Editing an antibody against a Stachybotrys barrel protein

The target is a stress-response A/B barrel domain-containing protein from Stachybotrys.

Target sequence: MAVIHIVLFKFKAAVSQSHKSTFMSQLKALRMLPCVLDNLLFVGGPSITTPIEKSQGYEISLVSFHPDADALAAVTSTYLWPYKEDVVRFDFEVPEDDEEVLRGLARLWVKDTNA

Starting antibody Fv, with the heavy and light chains each numbered sequentially: VH: QVQLTESGPGLVAPSQSLSITCTVSGFSLTIFNVHWVRQPPGKGLEWLVVISGVDVTHYNSALKSRLSISKDNSKSQVFLKMNSLQTDDTAMYYCARGNSMDYWGQGTTLTVSS VL: DIELTQSPATLSVTPGDSVSLSCRASQSIGKFLHWYQQKSHESPRLLIKYVSTLESGIPSRFSGSGSGTDFTLSINSVETEDFGMYFCQQARELELTFGGGTKLEIK

Computed backbone of the complex, before any changes:
């Protein structure tokens, strides 16, 4: 069963934008790890949520896809961030009937190059 | 359309250096990692090195002292350099994209001979 | 290093036969295994990723199974375009490694 890993990061008040940019680059470096399914690892921020208060101060997100739970454990053991205030994690197995949706996502940027 | 194309010198004398280029199109080098893999004539595949979208690298440990990888994102090019060539470095050299190596170039032949 | 042992080294068959190719890992790699096909004078082509997920455009006569240390590529009713080399590759850890290959040839 493929696993989806979702992490939201909230930073201490003193953290500079350059430290946050470095952290985003460090998270993107995880994309090439073999435990990441088809390079499917997204790092995003700032939040575009309206009203912004619903983001509850979380500024950076990571969403990644893994072939199984053991692959997820390999990713989570490789990163740490000394400047974060708080982290929210939510991991789940992709339901069997949704796996075709996931495979379609993996093809999107290849398909765009045929236009 | 995703495409990778290798180019290199073809014939090189022993003890010299290899410099080969992988030119890519249809995807961003800032997103996808690129691997180099070689295949000696009539033999199997040997993984050499990977560079990530954010320039993190990992090398085959047996060859690490002789290999370097770099890239130019604006030119869509990945560069492989290998020093101190010997005749057993004779092989087809491929570049390939991504964690599952879903796209490969046609390869470029290197012959190391006096 | 994680070693992959492929067997048999050569498999001679008649078109229409069904075949199985074996790949064995020296330690557990979970489902981190890919299969590639390489025809004469061509580059490797990804067939199957993560043991059993068929790459887009690969015929359904190809299938993969296994986990841990023992893996199988199956071809149901071999066609003439299927002859060539087949390689497994572990994707559990960097440094990546390939098996030695199985040659599928016409009997």
């Amino acid at each position: 069963m493929a696993v989806i890993h979702i992490v939201l990061f909230k930073f201490k008040a003193a953290v500079s934008q350059s430290h946050k940019s470095t952290f985003m680059s460090q998270l993107k470096a995880l994309r090439m790890l073999p435990c990441v399914l088809d390079n499917l690892l997204f790092v995003g921020g700032p939040s575009i949520t309206t009203p912004i208060e619903k983001s509850q101060g979380y500024e950076i997100s990571l969403v990644s896809f893994h072939p199984d739970a053991d692959a997820l454990a390999a990713v989570t053991s490789t990163y740490l961030w000394p400047y974060k205030e708080d982290v929210v994690r939510f991991d789940f197995e992709v339901p069997e009937d949704d796996e075709e949706v996931l495979r379609g996502l993996a093809r999107l940027w290849v398909k765009d190059t045929n236009a | 359309q995703v495409q990778l194309t290798e180019s290199g010198p073809g014939l090189v004398a022993p003890s010299q250096s290899l410099s080969i280029t992988c030119t890519v199109s249809g995807f961003s080098l800032t997103i996808f990692n690129v691997h180099w893999v070689r295949q000696p004539p009539g033999k199997g595949l040997e993984w050499l090195v990977v560079i990530s979208g954010v320039d993190v690298t990992h090398y085959n440990s047996a060859l690490k002292s002789r290999l370097s990888i770099s890239k130019d994102n604006s030119k869509s090019q990945v560069f492989l350099k290998m020093n101190s060539l010997q005749t057993d470095d004779t092989a087809m050299y491929y570049c390939a994209r991504g964690n599952s190596m879903d796209y490969w170039g046609q390869g470029t032949t290197l012959t190391v001979s006096s | 290093d994680i070693e992959l042992t492929q067997s048999p080294a050569t498999l001679s068959v008649t078109p229409g036969d069904s075949v199985s190719l074996s790949c064995r890992a020296s330690q557990s790699i979970g489902k981190f295994l890919h299969w590639y096909q390489q025809k004469s004078h061509e580059s490797p082509r990804l067939l199957i990723k993560y043991v059993s997920t068929l790459e887009s455009g690969i015929p359904s006569r190809f299938s993969g199974s296994g986990s841990g240390t023992d893996f199988t590529l199956s071809i149901n009713s071999v066609e003439t375009e299927d002859f060539g080399m087949y390689f497994c590759q572990q994707a559990r850890e960097l440094e990546l490694t390939f098996g030695g290959g199985t040659k599928l040839e016409i009997k």

All structures and binding effects here are computed predictions, and none is measured.

Problem: What do heavy I31R and S52R do to the predicted strength of the complex?

Solution: They weaken it greatly. Heavy I31 grazes target R31 and heavy S52 rests against target M32, but the variant has no reliable pose. Arginine may be too long beside the methionine, or repelled by the target's own arginine. The starting design remains the template.

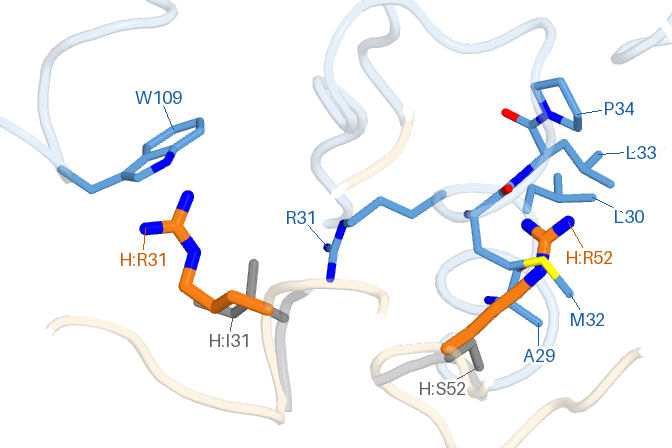
Heavy I31R and S52R laid onto the earlier pose near target R31 and M32, with old side chains gray, new ones orange and target residues blue. These views use one predicted model apiece and draw its polar contacts as dashes; the text goes by what most predictions agree on, which may be fewer bonds.

Problem: Is the design with heavy G26H, heavy N33D and light F32L a predicted gain or loss for binding?

Solution: Seemingly a large gain. Heavy D33 keeps the asparagine's packing on target M32 and hydrogen bond to target N39, whose amide suits a charged acceptor. Light L32 holds target C35 and A71 but gives up P34 and P67. Heavy position 26 makes no lasting contact before or after. The contacts single out no cause, and all three edits enter the template.

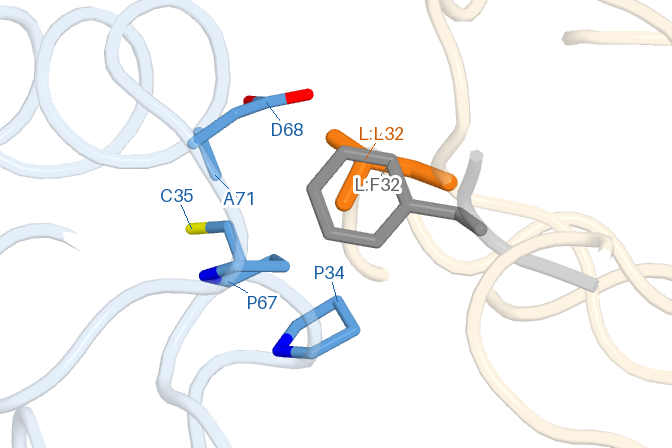
Light F32L beside target P34, C35, P67 and A71.

Problem: Are heavy V56L, N99V and D102Q together neutral for predicted binding?

Solution: No, they are very detrimental, and no dependable pose emerges. In the template, heavy N99 in CDR-H3 hydrogen-bonds to the backbone of target L33, V36 and N39, which a valine side chain cannot do. That is the likeliest cause, although heavy V56 also packs on target A29 and M32. Heavy D102 has no stable contact to lose.

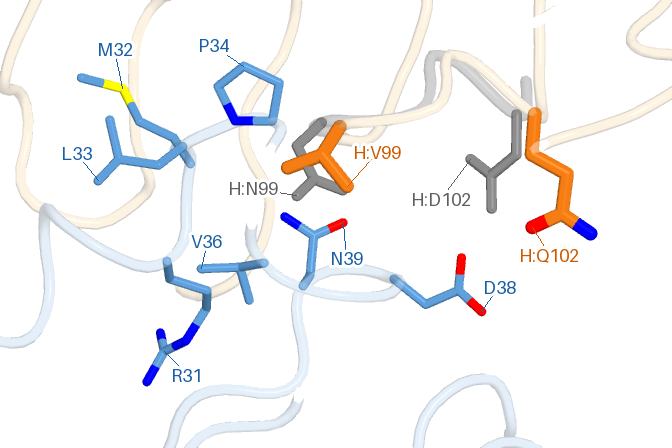
Heavy N99V and D102Q, with the target stretch from R31 to N39.

Problem: Relative to the template, would heavy H26L, heavy N99V and light A91L be expected to raise or lower binding?

Solution: Lower it sharply, most likely. The variant's placement is uncertain. Valine again removes the heavy N99 amide, and leucine may crowd target P34 and C35, which light A91 only brushes. Heavy H26 has no steady partner in this template.

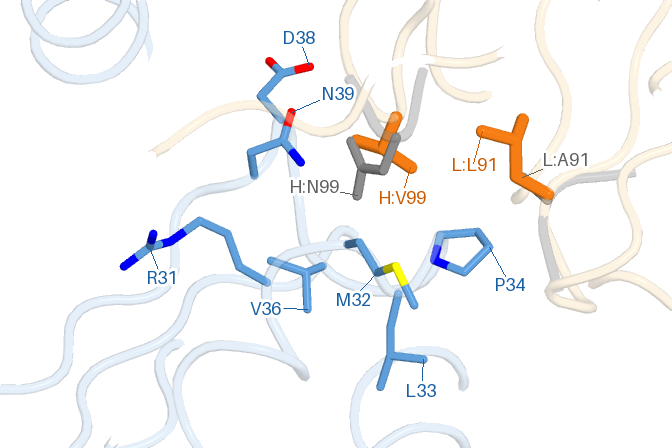
Heavy N99V and light A91L near target L33, P34, V36 and N39.

Problem: How do heavy S52R, heavy N99Q and light A91S affect the modelled strength of the complex?

Solution: They weaken it severely, leaving no trustworthy pose. Glutamine keeps the amide at heavy 99, but its extra carbon may overshoot the target backbone. Arginine also returns beside target M32, and light S91 adds polarity near target P34, so the blame cannot be assigned.

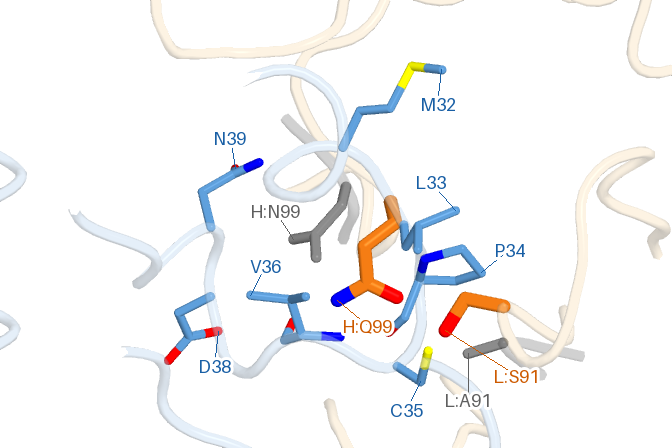
Heavy N99Q and light A91S laid onto the earlier pose near target P34, V36 and N39.

Problem: Do heavy F32I and V56N amount to a predicted gain or loss?

Solution: Seemingly a gain. Heavy I32, in CDR-H1, stays against target N39 and trades V110 for W109. Heavy N56 keeps target A29 but leaves M32. Meanwhile heavy V2 settles on target V110, and heavy H26 packs on target T113 and forms a backbone-to-backbone hydrogen bond with K111. The smaller isoleucine may let the target's tail lie closer. Both edits join the template.

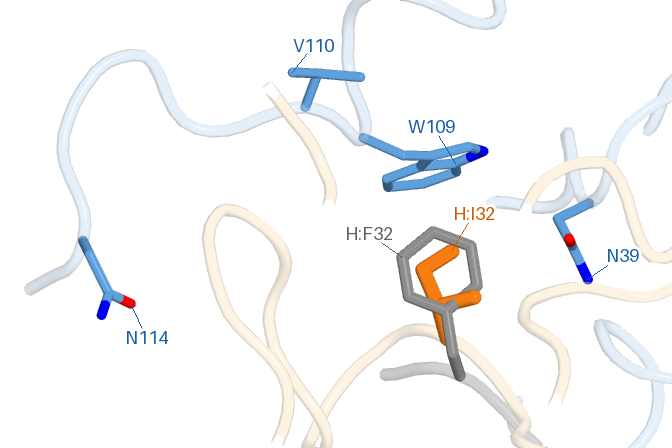
Heavy F32I among target N39, W109 and V110.

Problem: Is the pairing of heavy F27Y and S100D neutral as far as modelled binding goes?

Solution: No, it is strongly detrimental, and the pose changes. Heavy F27 lightly touches target W109 and K111, whereas the tyrosine finds no steady partner. Heavy S100 grazes target D38, while the aspartate ends up near target D68. Acid beside acid plausibly disfavors the original fit.

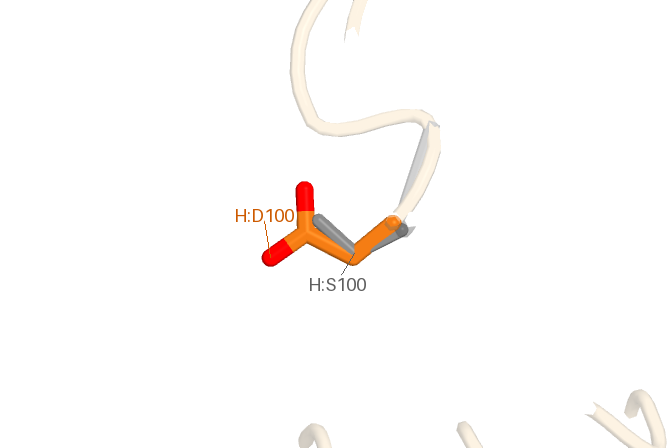
Heavy S100D with the old binder laid onto the new pose, and no target residue close enough to draw.

Problem: Would heavy I32V, heavy S52Q and light R92S be expected to raise or lower binding?

Solution: Lower it a great deal, with the antibody sitting differently. Heavy V32 loses the isoleucine's hold on target N39 and W109, and heavy Q52 leaves target M32 to skim D38 and N39. Light 92 makes only faint contacts either way. A shorter side chain at heavy 32 and a longer one at heavy 52 may both spoil the fit.

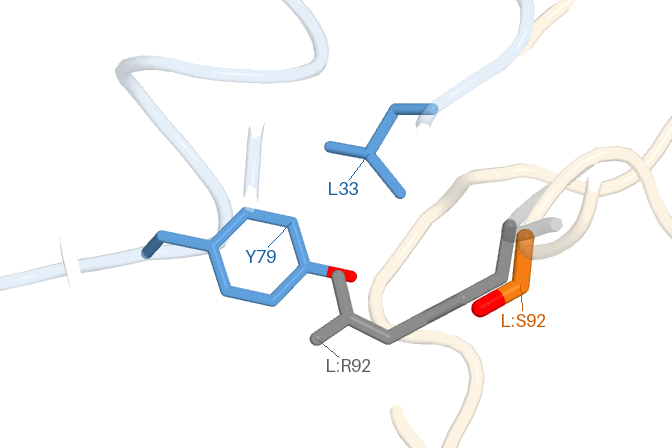
Light R92S near target L33 and Y79, with the old binder laid onto the new pose.

Problem: What do heavy H26G and D33N do to the computed strength of the complex?

Solution: They weaken it greatly. Heavy N33 makes the same contacts as the aspartate, but heavy G26 loses the backbone bond to target K111 and only brushes T113 and N114. Heavy V2 and I31 also release target V110 and W109. Flexible glycine probably anchors the tail poorly, though the lost charge at heavy 33 may contribute.

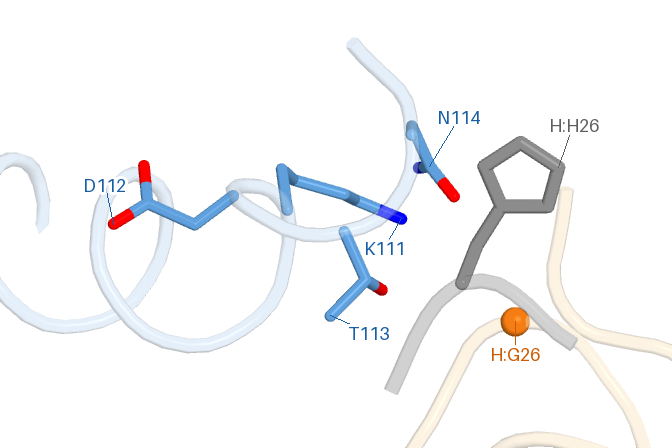
Heavy H26G beside target K111, T113 and N114.

Problem: Is the heavy G98L and N99V design a gain or a loss for predicted binding?

Solution: Seemingly a heavy loss, with no credible pose. Valine once more removes the side-chain hydrogen bonds of heavy N99. Heavy G98 just touches target N39, where leucine may lack room.

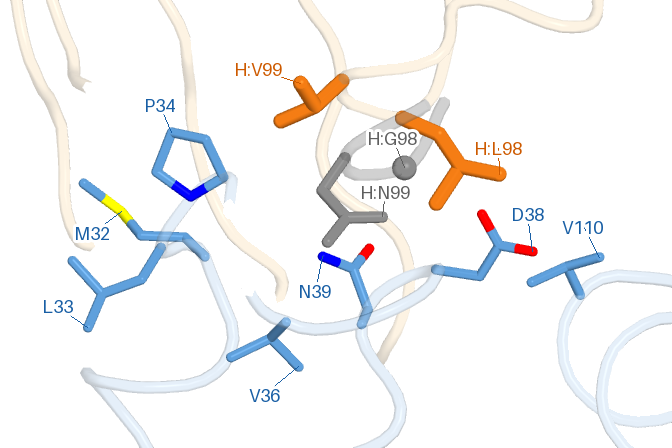
Heavy G98L and N99V near target L33, V36 and N39.

Problem: Are heavy S52G and light Y50H a neutral change for predicted binding?

Solution: No, they are beneficial. Heavy G52 keeps only a trace of the serine's contact with target M32. Light H50 retains target P67 but loses the tyrosine's packing on L37 and hydrogen bond to the D38 backbone. These losses do not explain a gain, but heavy N56 now bonds to the target A29 backbone, perhaps because glycine lets CDR-H2 settle closer. Both edits carry forward.

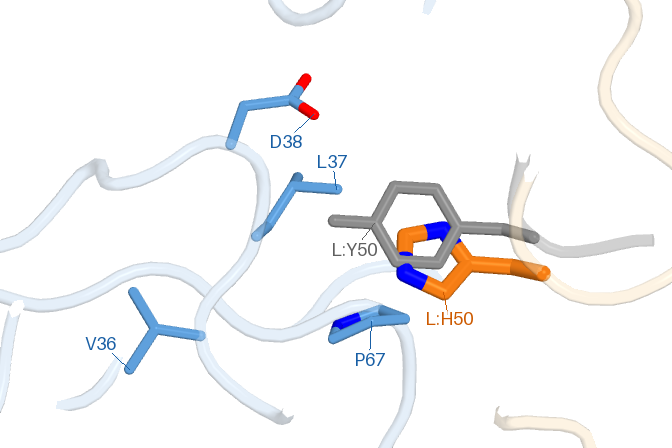
Light Y50H beside target L37, D38 and P67.

Problem: Against this template, should heavy N56V and N99Y raise or lower computed binding?

Solution: Lower it steeply, and the pose becomes unreliable. Both asparagines hydrogen-bond to target backbone, heavy N56 at A29 and heavy N99 at L33, V36 and N39. Valine has no polar group, and tyrosine is probably too large to take the amide's place.

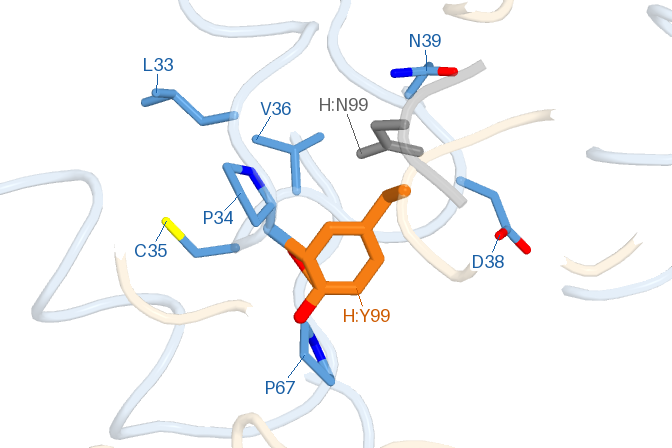
Heavy N99Y near target L33, V36 and N39.

Problem: What do heavy D33I and N99D do to the predicted strength of the complex?

Solution: They weaken it drastically, and no convincing pose remains. Isoleucine cannot keep the heavy D33 hydrogen bond to target N39. Aspartate matches heavy N99 in size, but its side chain cannot donate to backbone carbonyls, and it would bring negative charge toward target D38.

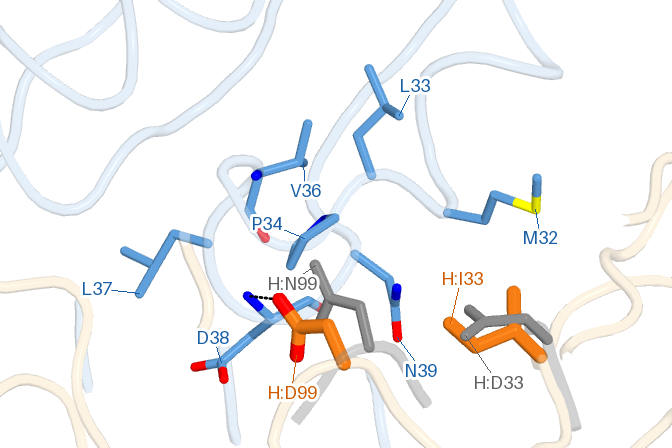
Heavy D33I and N99D near target M32, D38 and N39.

Problem: Would you call heavy F27G and D33R a gain or a loss for modelled binding?

Solution: Seemingly a large loss, without a settled pose. Arginine replaces the short acceptor facing target M32 and N39 with a long, positive donor. Heavy F27 scarcely meets target W109 and K111, but its ring may support the shape of CDR-H1.

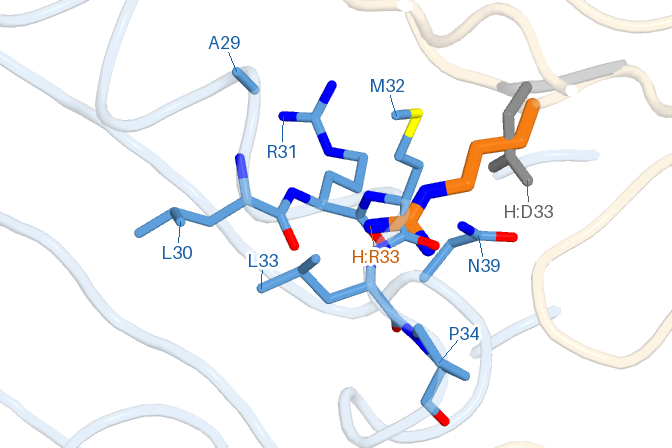
Heavy D33R laid onto the earlier pose near target M32 and N39.

Problem: Is the combination of heavy S28Q and R97I neutral for predicted binding?

Solution: No, it is detrimental. The light touches of heavy S28 on target K111, and of heavy R97 on target W109 and V110, disappear. Heavy V2 and H26 lose their grip on the tail, and heavy D102 lies near the like-charged target D38. The arginine may have been offsetting that charge.

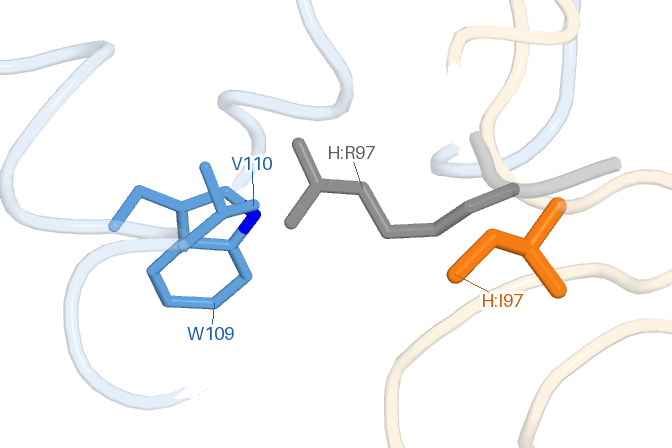
Heavy R97I beside target W109 and V110.

Problem: Would heavy F27Y and I32T be expected to raise or lower binding?

Solution: Lower it, most likely. Heavy T32 loses target W109 and barely reaches N39, while heavy Y27 grazes target V110 instead of W109 and K111. Heavy V2 and H26 again let go of the tail. Threonine is probably too small and polar to replace isoleucine against the tryptophan.

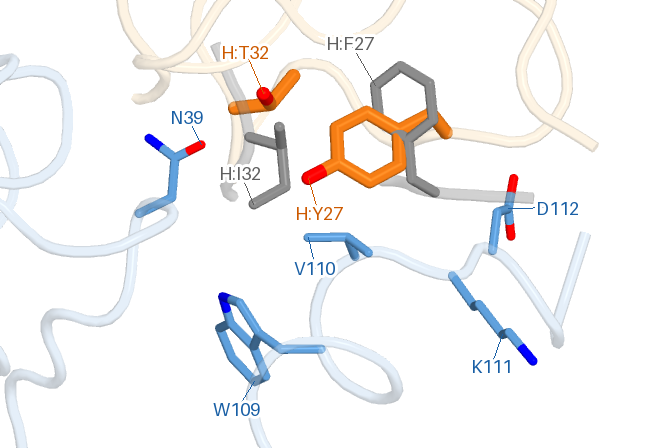
Heavy F27Y and I32T near target N39, W109 and V110.

Problem: How do heavy V54F and light L32F change the modelled strength of the complex?

Solution: They weaken it. Heavy F54 keeps target K28 but loses A29, while light F32 adds target P67 and D68 to C35 and A71. More contact need not mean a better fit, and either ring may be too bulky for its site.

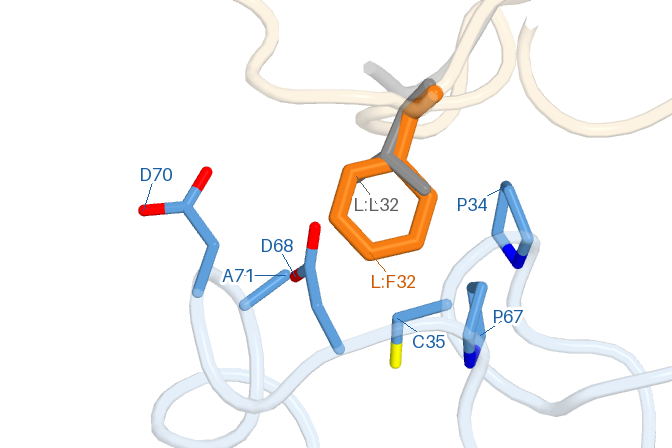
Light L32F among target C35, P67, D68 and A71.

Problem: Are heavy I51V and N99W a predicted gain or loss?

Solution: Seemingly a severe loss, with no reliable placement. Heavy I51 hardly touches target M32, so suspicion falls on tryptophan, which is unlikely to fit where heavy N99 bonds to the target loop.

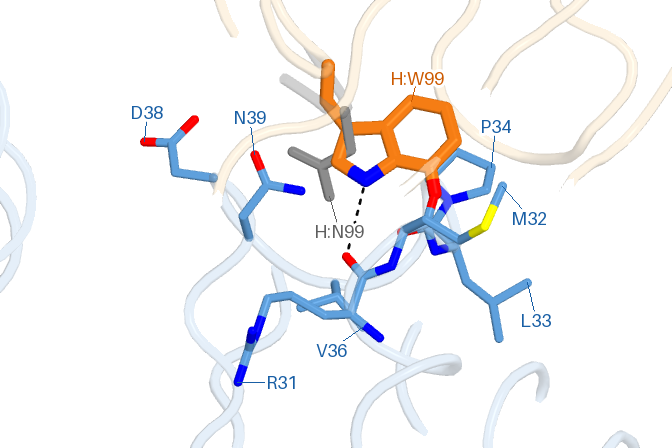
Heavy N99W near target M32, L33, V36 and N39.

The best design carries heavy G26H, F32I, N33D, S52G and V56N with light F32L and Y50H. It is predicted to bind far better than the start, with a confidently modelled interface.

Final sequence: VH: QVQLTESGPGLVAPSQSLSITCTVSHFSLTIIDVHWVRQPPGKGLEWLVVIGGVDNTHYNSALKSRLSISKDNSKSQVFLKMNSLQTDDTAMYYCARGNSMDYWGQGTTLTVSS VL: DIELTQSPATLSVTPGDSVSLSCRASQSIGKLLHWYQQKSHESPRLLIKHVSTLESGIPSRFSGSGSGTDFTLSINSVETEDFGMYFCQQARELELTFGGGTKLEIK

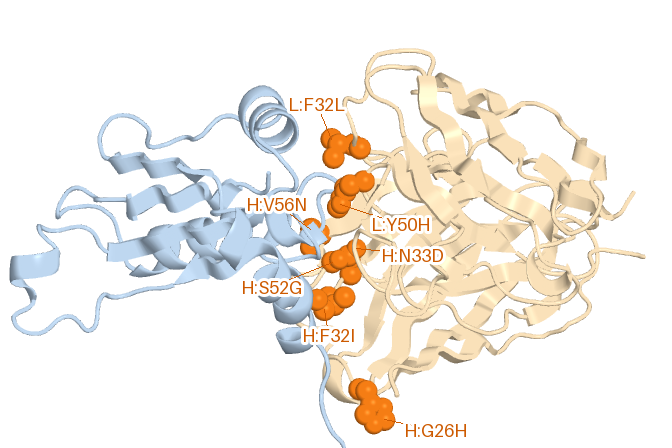
The final complex, with the target pale blue, the binder pale orange and side chains that differ from the start as orange spheres.

The predictions favor asparagine at heavy 99, bonding to the backbone of the target's L33 to N39 loop. Every design replacing it fares far worse, though always with other edits alongside. Around target M32 and A29, they favor compact side chains: aspartate at heavy 33 to reach target N39, valine at heavy 50 and 54, glycine at heavy 52 and asparagine at heavy 56.

For the target's W109 to T113 tail, they favor hydrophobic heavy V2, I31 and I32, with histidine at heavy 26 and with heavy F27 and R97 left in place. On the light chain, leucines 32, 94 and 96 cover target P34, C35 and A71, light H50 rests on target P67, and light K49 forms a salt bridge with target D38. The predictions argue against long or bulky side chains near target M32, shrinking heavy 32 below isoleucine, and new acids near target D38 or D68.